The starting design is an antibody Fv, a paired VH and VL, modelled against a putative DNA-damage-inducible protein from Aliivibrio. Structures and outcomes here are all computed; no experiment has tested whether any of these designs binds.

Target: MIYFPYILYKNVLVIYTVNCEVIMRIEMILNSALLPKNGTALIQQEMECRVWQRYPDARIRLRKGTSNHLEIYAPKNDKEAANKLIEEMFNDAEEWLYV
Starting design: VH: QVQLVQSGAEVKKPGSSVKVSCKASGYDFDDNNFHWVRQAPGQGLEWIGYIDTEYDVIEYNQKFKDKATITADESTNTAYMELSSLRSEDTAVYYCARLILNRSYWGQGTLVTVSS VL: DIQMTQSPSTLSASVGDRVTITCSASSSISWLHWYQQKPGKAPKLLIYTVSKLASGVPARFSGSGSGTEFTLTISSLQPDDFATYYCHQTQSDPLTFGQGTKVEVK

Computed backbone of the complex, before any changes:
């Protein structure tokens, strides 16, 4: 519940906003068919490393399955930024996953 | 360098079974899975399934779930695929492969011919 | 299951031509790869993850696309490029291939 406390001073409305910190949630399903040895653990570690630098309270869940799927639960701009961050992570995969 | 060597060609009668082997060798090997892919004469590639020996995961294309049985022996770095109840339409080249996103290693293929 | 449909099925071309092959997926994917296969040989990986060249693959090969539509381009066809090309998705099991595109001498 968000509310806006305000103070009236000389007929000027001053609005203080209470910033609700949105906790980002990232849920990823990995198809392990093309993953190297320890691939799931390496992906978990790398995602935590990169995501927590910008979103330190983000909750990251990763599981194996029969598809590759990514869901990010966050406000629109943060969702777009996190999605790009994860895309860049996989673009760099030869440096940390496929060494 | 990684090499995949498959067992030799087989000629089988309908109703019989065949077991194809695929032995991986080479150092700097960092792939834990074996994929099986078939190619009927003059046709395209069909993915059969894979086995991940690190996690003991076996996944099949539903089309082949009652036809193929995939196993592996991690101690010899060898994968096997058994085809049961062979029919003439099972005639194909069967490949094993180790697929990593940016690299692929393929066996030479094993021709299985099913004829009466 | 994600169906992969290639176009054209067969393409006649000359050395030096620009060749374009398309691959259409039945649903949106991000994990799309291209393979080359010559007669009597196993497939060879050319491009992974839409647009990244595999090691040792000549720069005349390129890939592009997103969503459901993807393209393999050979900018100037060489004699070594007459082969069959397959797209392959690893988004979801079963890991399906396109039906193939044969590039042959005109």
């Amino acid at each position: 519940m968000i509310y806006f406390p305000y103070i009236l001073y000389k007929n000027v409305l001053v609005i203080y906003t209470v910033n609700c910190e949105v906790i980002m949630r990232i849920e990823m399903i990995l198809n392990s068919a093309l993953l190297p040895k320890n691939g799931t653990a390496l992906i978990q570690q790398e995602m935590e490393c990169r995501v927590w630098q910008r979103y330190p309270d983000a909750r990251i869940r990763l599981r194996k399955g029969t598809s590759n799927h990514l869901e990010i639960y966050a406000p629109k701009n943060d969702k777009e930024a996190a999605n790009k961050l994860i895309e860049e992570m996989f673009n760099d995969a030869e440096e940390w996953l496929y060494v | 360098q990684v090499q995949l060597v498959q067992s030799g060609a087989e000629v089988k009668k309908p109703g019989s079974s065949v077991k194809v082997s695929c032995k991986a060798s080479g150092y700097d090997f960092d792939d834990n899975n074996f994929h099986w892919v078939r190619q009927a004469p003059g046709q395209g590639l069909e993915w059969i399934g894979y086995i991940d020996t690190e996690y003991d995961v076996i996944e099949y294309n539903q089309k082949f779930k009652d036809k193929a049985t995939i196993t592996a022996d991690e101690s010899t770095n060898t994968a096997y695929m058994e085809l049961s109840s062979l029919r003439s339409e099972d005639t194909a080249v069967y490949y094993c492969a180790r697929l990593i996103l940016n690299r692929s290693y393929w066996g030479q293929g094993t021709l299985v011919t099913v004829s009466s | 299951d994600i169906q992969m449909t290639q176009s054209p099925s067969t393409l006649s071309a000359s050395v030096g031509d620009r060749v374009t092959i398309t691959c259409s997926a039945s649903s949106s994917i991000s994990w799309l790869h291209w393979y080359q296969q010559k007669p009597g040989k196993a497939p060879k990986l050319l491009i992974y993850t839409v647009s990244k060249l595999a090691s040792g693959v000549p720069a005349r090969f390129s890939g592009s696309g997103s969503g459901t539509e993807f393209t393999l381009t050979i900018s100037s066809l060489q004699p070594d490029d007459f082969a069959t090309y397959y797209c392959h998705q690893t988004q979801s099991d079963p890991l399906t291939f396109g039906q193939g595109t044969k590039v042959e001498v005109k």

Residues are numbered sequentially along each chain. The VH covers the target's loop from Ser32 to Lys37 and reaches Glu94 and Tyr98. Its Asn33 and His35 side chains hydrogen-bond to the backbone of the target's Ala33, while Tyr50 packs on Ser32 and Ala33. The VL lies along Thr66 to Asn68, mostly through CDR-L3, and its Trp31 packs on Asn68 and Phe90. This design is the first baseline; each mutant is compared with the baseline of its moment.

## VH Asn32Tyr with VH Leu101Ile

Q: What happens when CDR-H1 takes Asn32Tyr and CDR-H3 takes Leu101Ile together?

A: The double mutant is a better predicted binder and becomes the baseline. Asn32 has no steady target contact, whereas Tyr32 packs on the target's Pro36. Residue 101 keeps its packing on Tyr98 and adds Leu34, with a backbone hydrogen bond there too. Extra nonpolar contact may help, but the two mutations are not separated.

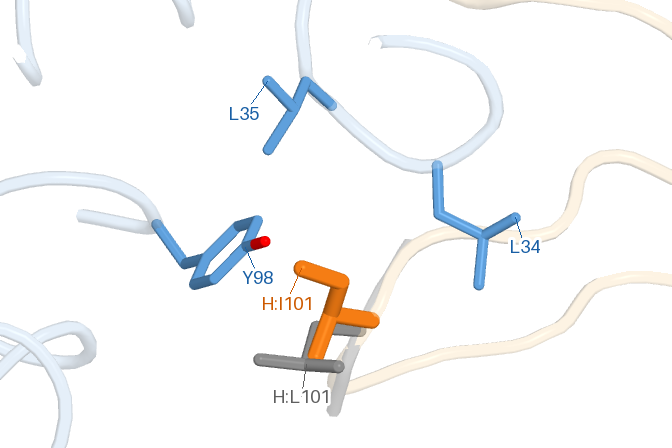
VH Leu101Ile, old side chain gray and new one orange, beside the target's Leu34, Leu35 and Tyr98 in blue. These views use one predicted model apiece and draw its polar contacts as dashes; the description keeps to bonds found in a majority of the models.

## VH Leu99Gly with VL Trp31Tyr

Q: How does the baseline respond to Leu99Gly in CDR-H3 plus Trp31Tyr in CDR-L1?

A: The modelled interface deteriorates badly, and the baseline stays. Before the change, Leu99 packs on the target's Leu34, and Trp31 on Asn68 and Phe90. Afterwards the model offers no placement it can trust. Both mutations remove side-chain bulk, a plausible cost, though the pair cannot say which matters more.

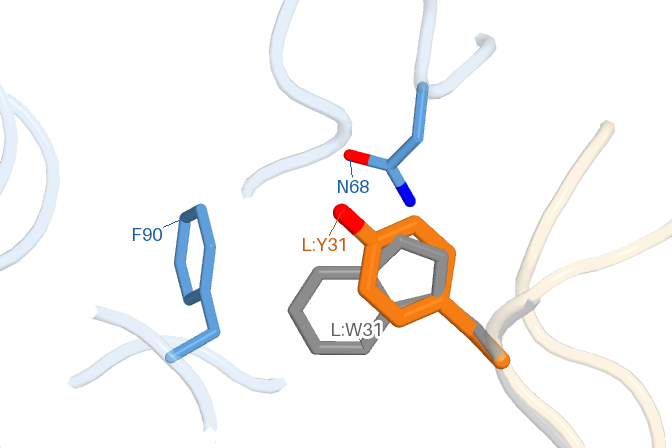
VL Trp31Tyr, laid onto the earlier design's pose, near the target's Asn68 and Phe90.

## VH Ile100Tyr

Q: What does a larger, aromatic side chain do at position 100 of CDR-H3?

A: Ile100Tyr is predicted to be damaging, so the baseline is kept. Ile100 only grazes the target's Leu34 and Tyr98, and the mutant's pose is too uncertain to read new contacts from. Perhaps the bulkier Tyr is hard to fit here.

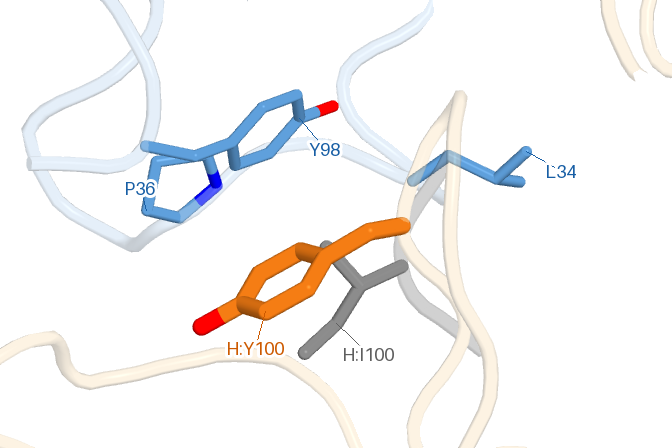
VH Ile100Tyr near the target's Leu34, Pro36 and Tyr98.

## VH Asn33Tyr

Q: And Asn33Tyr, in CDR-H1?

A: This mutant is a far poorer predicted binder, and the baseline does not change. The Asn33 side chain hydrogen-bonds to the backbone of the target's Ser32 and Ala33. With Tyr33, no reliable arrangement emerges. Tyr is much larger and lacks the amide group of Asn, so both size and lost polarity could contribute.

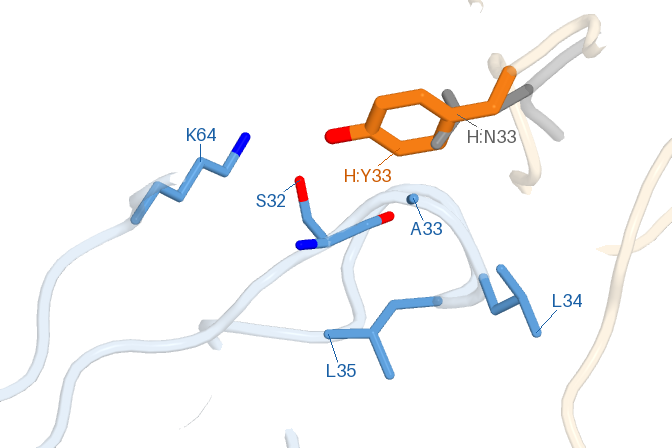
VH Asn33Tyr, laid onto the earlier design's pose, near the target's Ser32, Ala33, Leu34, Leu35 and Lys64.

## VL Ser92Leu

Q: What if the small, polar Ser92 of CDR-L3 becomes Leu?

A: Ser92Leu is predicted to be very harmful; the baseline remains. Ser92 packs on the target's Ser67, but the mutant yields no dependable pose. A likely reason is that Leu brings more bulk than this spot accommodates easily.

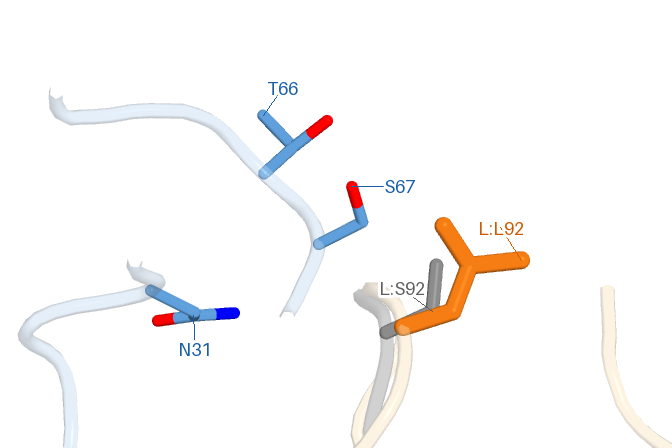
VL Ser92Leu near the target's Asn31, Thr66 and Ser67.

## VH Asp52Gly

Q: Does removing the Asp52 side chain from CDR-H2 matter?

A: It is predicted to be advantageous, and Gly52 joins the baseline. Neither Asp52 nor Gly52 holds a steady target contact, so the contacts do not explain the gain.

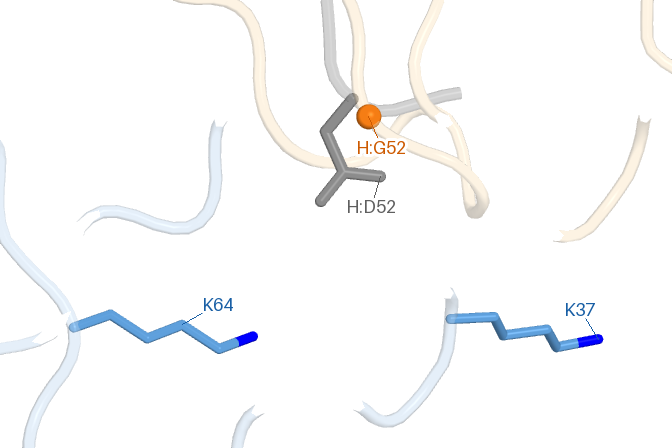
VH Asp52Gly, with the target's Lys37 and Lys64 drawn.

## VH Asn102Ser

Q: How does the shorter Ser compare with Asn at position 102 of CDR-H3?

A: The modelled interface improves, and Ser102 is carried forward. Asn102 hydrogen-bonds to the target's Glu94 and packs on Tyr98. Ser102 keeps the bond to Glu94, packs on that residue and adds hydrogen bonds to Tyr98, one of them from its own backbone. Nearby, Ile101 trades Leu34 and Tyr98 for Phe90 and Leu97. A small polar residue may let the loop settle closer while keeping its link to Glu94.

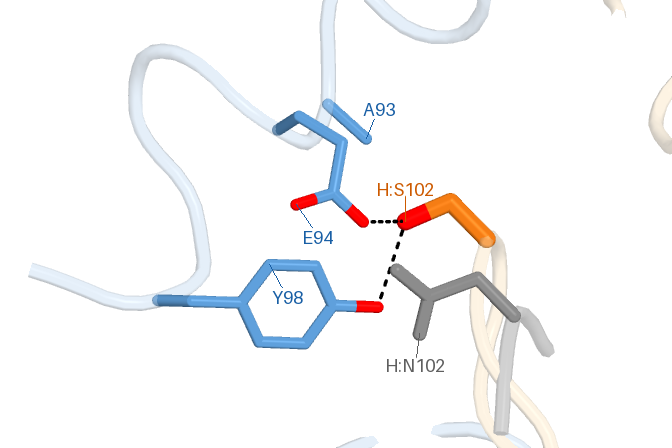
VH Asn102Ser near the target's Ala93, Glu94 and Tyr98.

## VH Leu99Ala

Q: What does Leu99Ala, on its own, do in CDR-H3?

A: Leu99Ala is a far poorer predicted binder, and the baseline stands. Both residues touch the target's Ala33 and Leu34 only lightly. Around them, His35 and Ile100 gain packing on Leu34, while Ile101 loses Phe90 and Leu97. The smaller nonpolar surface of Ala may be the cost, although the contacts alone do not account for so large a drop.

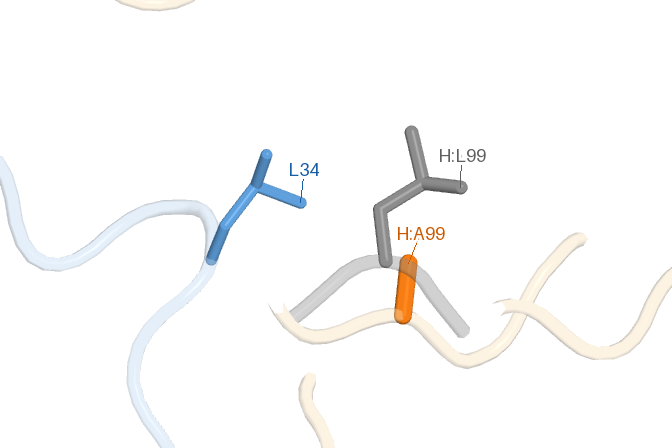
VH Leu99Ala near the target's Leu34.

## VH Tyr50Asp

Q: Can an acidic side chain replace Tyr50 in CDR-H2?

A: The prediction is strongly unfavorable, and the baseline keeps its Tyr. Tyr50 packs on the target's Ser32 and Ala33; Asp50 leaves the model without a convincing pose. Asp is smaller, charged and not aromatic, so it is poorly suited to replacing that packing.

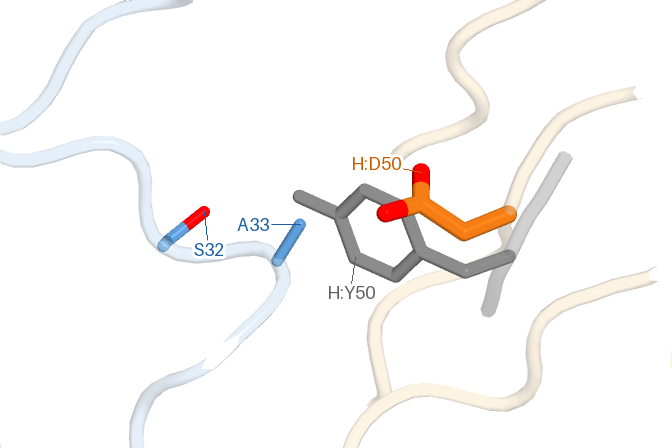
VH Tyr50Asp near the target's Ser32 and Ala33.

## VH Tyr32Ile

Q: Position 32 of CDR-H1 now holds Tyr; what does Ile do there?

A: Tyr32Ile is predicted to be tolerated, with no real change, and the baseline keeps Tyr. Tyr32 packs on the target's Pro36 and Tyr98. Ile32 has no steady contact, and the neighboring Asp31 loses its backbone hydrogen bond with Lys37. The contacts suggest a loss that the prediction does not show, so an aromatic ring seems optional here.

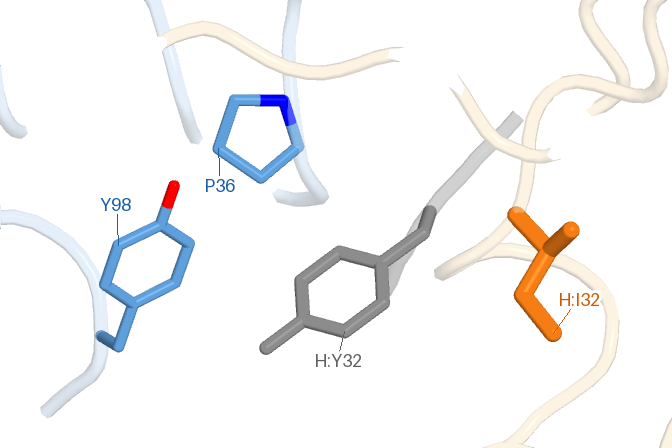
VH Tyr32Ile near the target's Pro36 and Tyr98.

## VL Asp93Gly

Q: What follows when Asp93 in CDR-L3 loses its side chain?

A: Asp93Gly is a poorer predicted binder and is not carried forward. Asp93 hydrogen-bonds to the target's Asn31, packs on Thr66 and pairs with it backbone to backbone. Gly93 merely brushes both residues. Gly has no polar side chain to bond with Asn31, which probably contributes; new contacts by VH Ile101 with Leu34 and Leu35 do not make up for it.

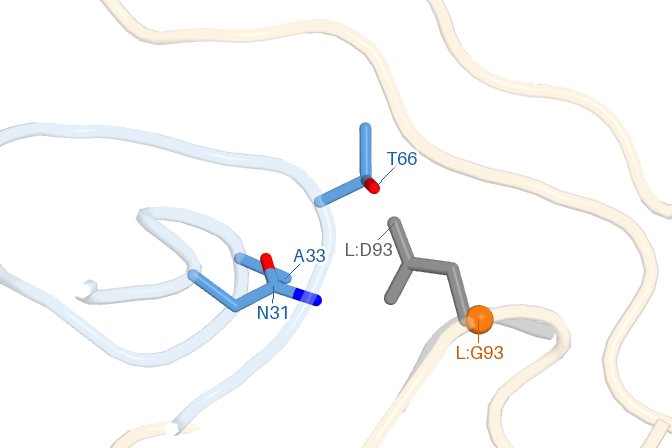
VL Asp93Gly near the target's Asn31, Ala33 and Thr66.

## VH Leu99Glu with VL Ser92Arg

Q: How do two charged residues fare, Glu99 in CDR-H3 and Arg92 in CDR-L3?

A: Together they are predicted to be harmful, and the baseline is unchanged. Yet the contacts look much alike: residue 99 still lightly touches the target's Ala33 and Leu34, and residue 92 still packs on Ser67. A charge beside nonpolar Leu34 could be unfavorable, but the shared result cannot be assigned to either mutation.

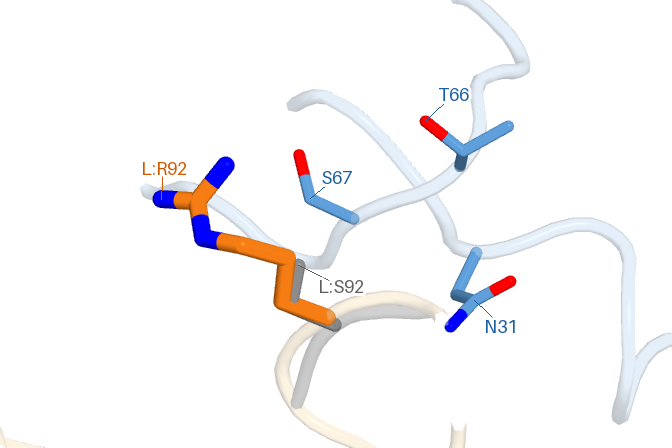
VL Ser92Arg near the target's Asn31, Thr66 and Ser67.

## VH Ile101Asn

Q: What does a polar side chain do at position 101 of CDR-H3?

A: The modelled interface deteriorates, so Ile101 stays in the baseline. Ile101 packs on the target's Phe90 and Leu97, while Asn101 packs on Tyr98 instead. Ser102 also loses its hydrogen bonds to Tyr98. Polar Asn is probably a weaker match for this nonpolar surface.

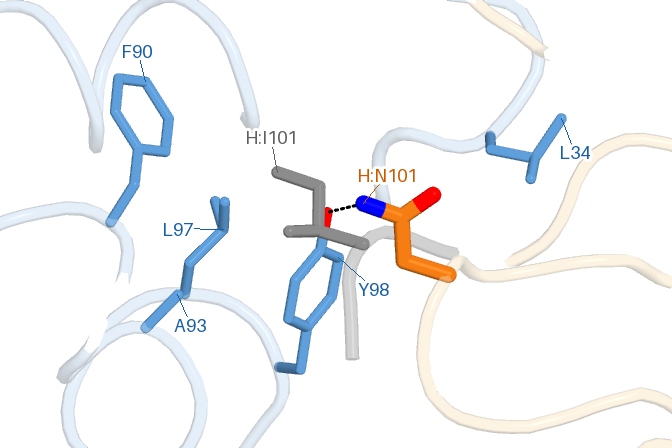
VH Ile101Asn near the target's Leu34, Phe90, Ala93, Leu97 and Tyr98.

## VH Tyr50Ile with VL Leu95Met

Q: What if position 50 becomes nonpolar Ile, while CDR-L3 takes Leu95Met?

A: This is a far poorer predicted binder, and the baseline holds. Ile50 still packs on the target's Ala33 but no longer on Ser32. Residue 95 makes only slight contact before and after. Losing the aromatic ring at position 50 may hurt, though the pairing leaves Met95's share open.

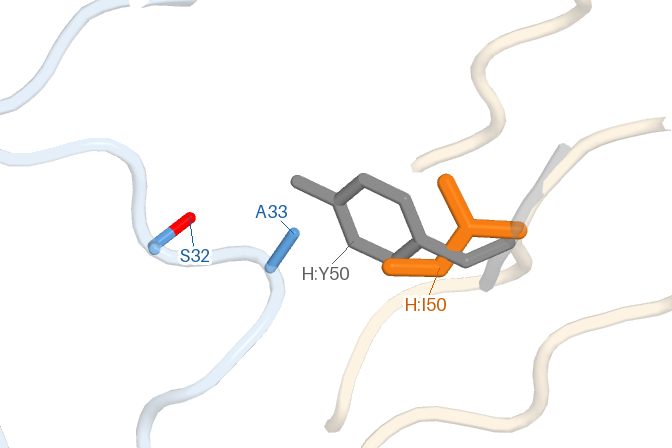
VH Tyr50Ile near the target's Ser32 and Ala33.

## VH Tyr50Asn with VH Ser102Pro

Q: And Tyr50Asn in CDR-H2 combined with Ser102Pro in CDR-H3?

A: The pair is predicted to be severely damaging; neither mutation enters the baseline. Tyr50's packing on the target's Ser32 and Ala33 and Ser102's bonds to Glu94 and Tyr98 give way to a pose too doubtful to interpret. Asn lacks an aromatic ring and Pro lacks a hydroxyl, so either could be costly.

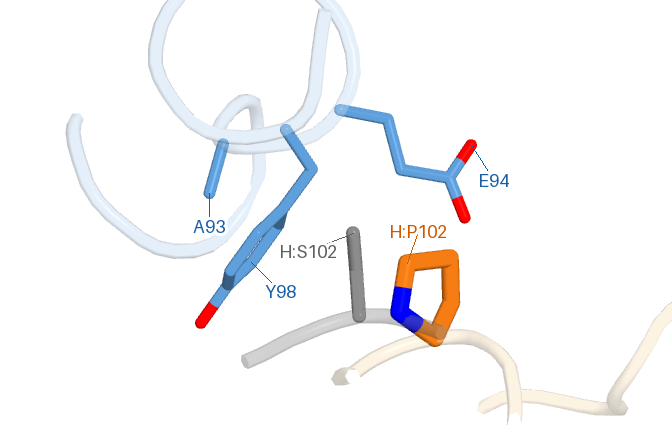
VH Ser102Pro near the target's Ala93, Glu94 and Tyr98.

## VH Phe29Ile

Q: Can Phe29Ile, in CDR-H1 but away from the target, make a difference?

A: It is predicted to be helpful, and Ile29 enters the baseline. Neither residue steadily touches the target, but the neighbors shift: Asp31 and Tyr32 now pack on the target's Val99, and Tyr32 hydrogen-bonds to its backbone. Several contacts with Tyr98 disappear. The smaller Ile may act indirectly, by letting CDR-H1 resettle.

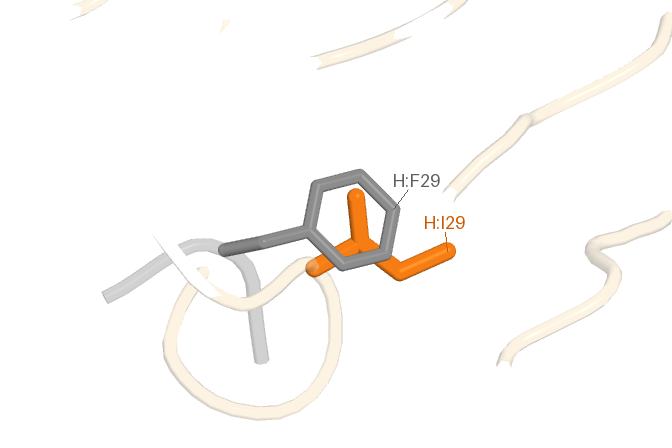
VH Phe29Ile, with no target residue close enough to be drawn.

## VL Tyr48Phe

Q: What is the hydroxyl of framework Tyr48 worth?

A: Little, by this prediction: Tyr48Phe is harmless, about level with the baseline, which keeps Tyr. The hydrogen bond to the backbone of the target's Asn91 goes, but packing on Asn91 remains. That shared aromatic packing may be enough here.

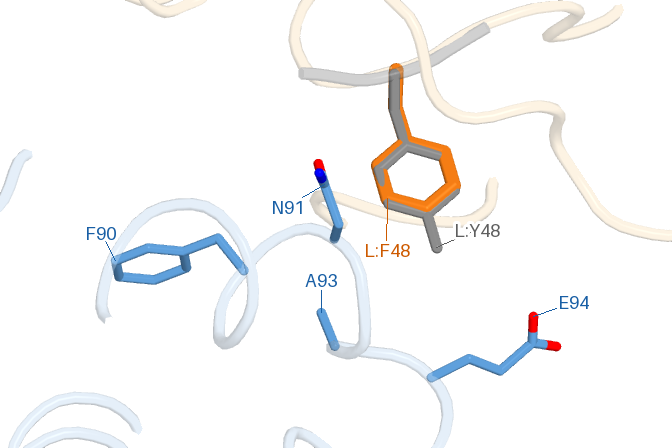
VL Tyr48Phe near the target's Phe90, Asn91, Ala93 and Glu94.

## The final design

The last baseline is the overall best, and a far better predicted binder than the starting design. It carries VH Phe29Ile, Asn32Tyr, Asp52Gly, Leu101Ile and Asn102Ser, with the VL unchanged.

Final design: VH: QVQLVQSGAEVKKPGSSVKVSCKASGYDIDDYNFHWVRQAPGQGLEWIGYIGTEYDVIEYNQKFKDKATITADESTNTAYMELSSLRSEDTAVYYCARLIISRSYWGQGTLVTVSS VL: DIQMTQSPSTLSASVGDRVTITCSASSSISWLHWYQQKPGKAPKLLIYTVSKLASGVPARFSGSGSGTEFTLTISSLQPDDFATYYCHQTQSDPLTFGQGTKVEVK

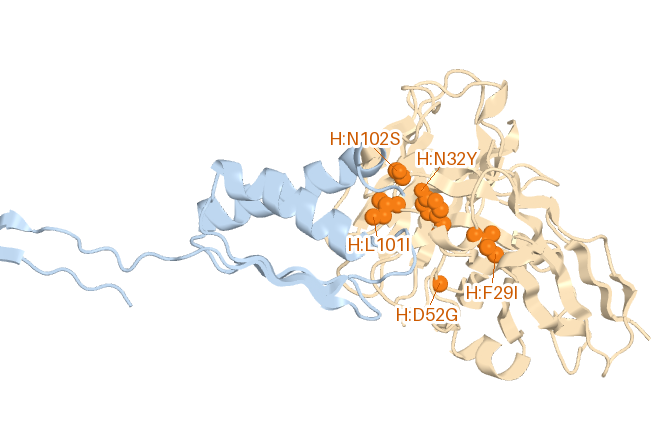
The whole final complex, target pale blue and binder pale orange, with the side chains that differ from the start as orange spheres.

## What this target wants from a binder

Q: Which positions carry the modelled interface, and what do they need?

A: On the VH, the predictions favor Asn33, whose side chain bonds to the backbone of the target's Ser32, Ala33 and Leu35, and aromatic Tyr50 against Ala33. Every replacement tried at 50 fares far worse, although only Asp is tested alone. Position 99 favors Leu against the target's Leu34: Ala alone is much poorer, while Gly and Glu fail only in company. Position 101 favors nonpolar Ile over Asn near Leu34, Phe90 and Leu97, and position 102 favors small, polar Ser near Glu94.

On the VL, Asp93 is favored beside Asn31 and Thr66, and a small residue seems to suit position 92, though Arg is tried there only with a second mutation. Trp31 packs on Asn68 and Phe90, but its own importance is not isolated.

Q: What is flexible, and what is best avoided?

A: VH position 32 accepts Tyr or Ile, and VL position 48 accepts Tyr or Phe. Changes away from direct contact, such as Asp52Gly and Phe29Ile, can still be favorable. The predictions advise against Tyr at VH 33 or 100, loss of the Tyr50 ring, trimming Leu99 to Ala, and Leu at VL 92.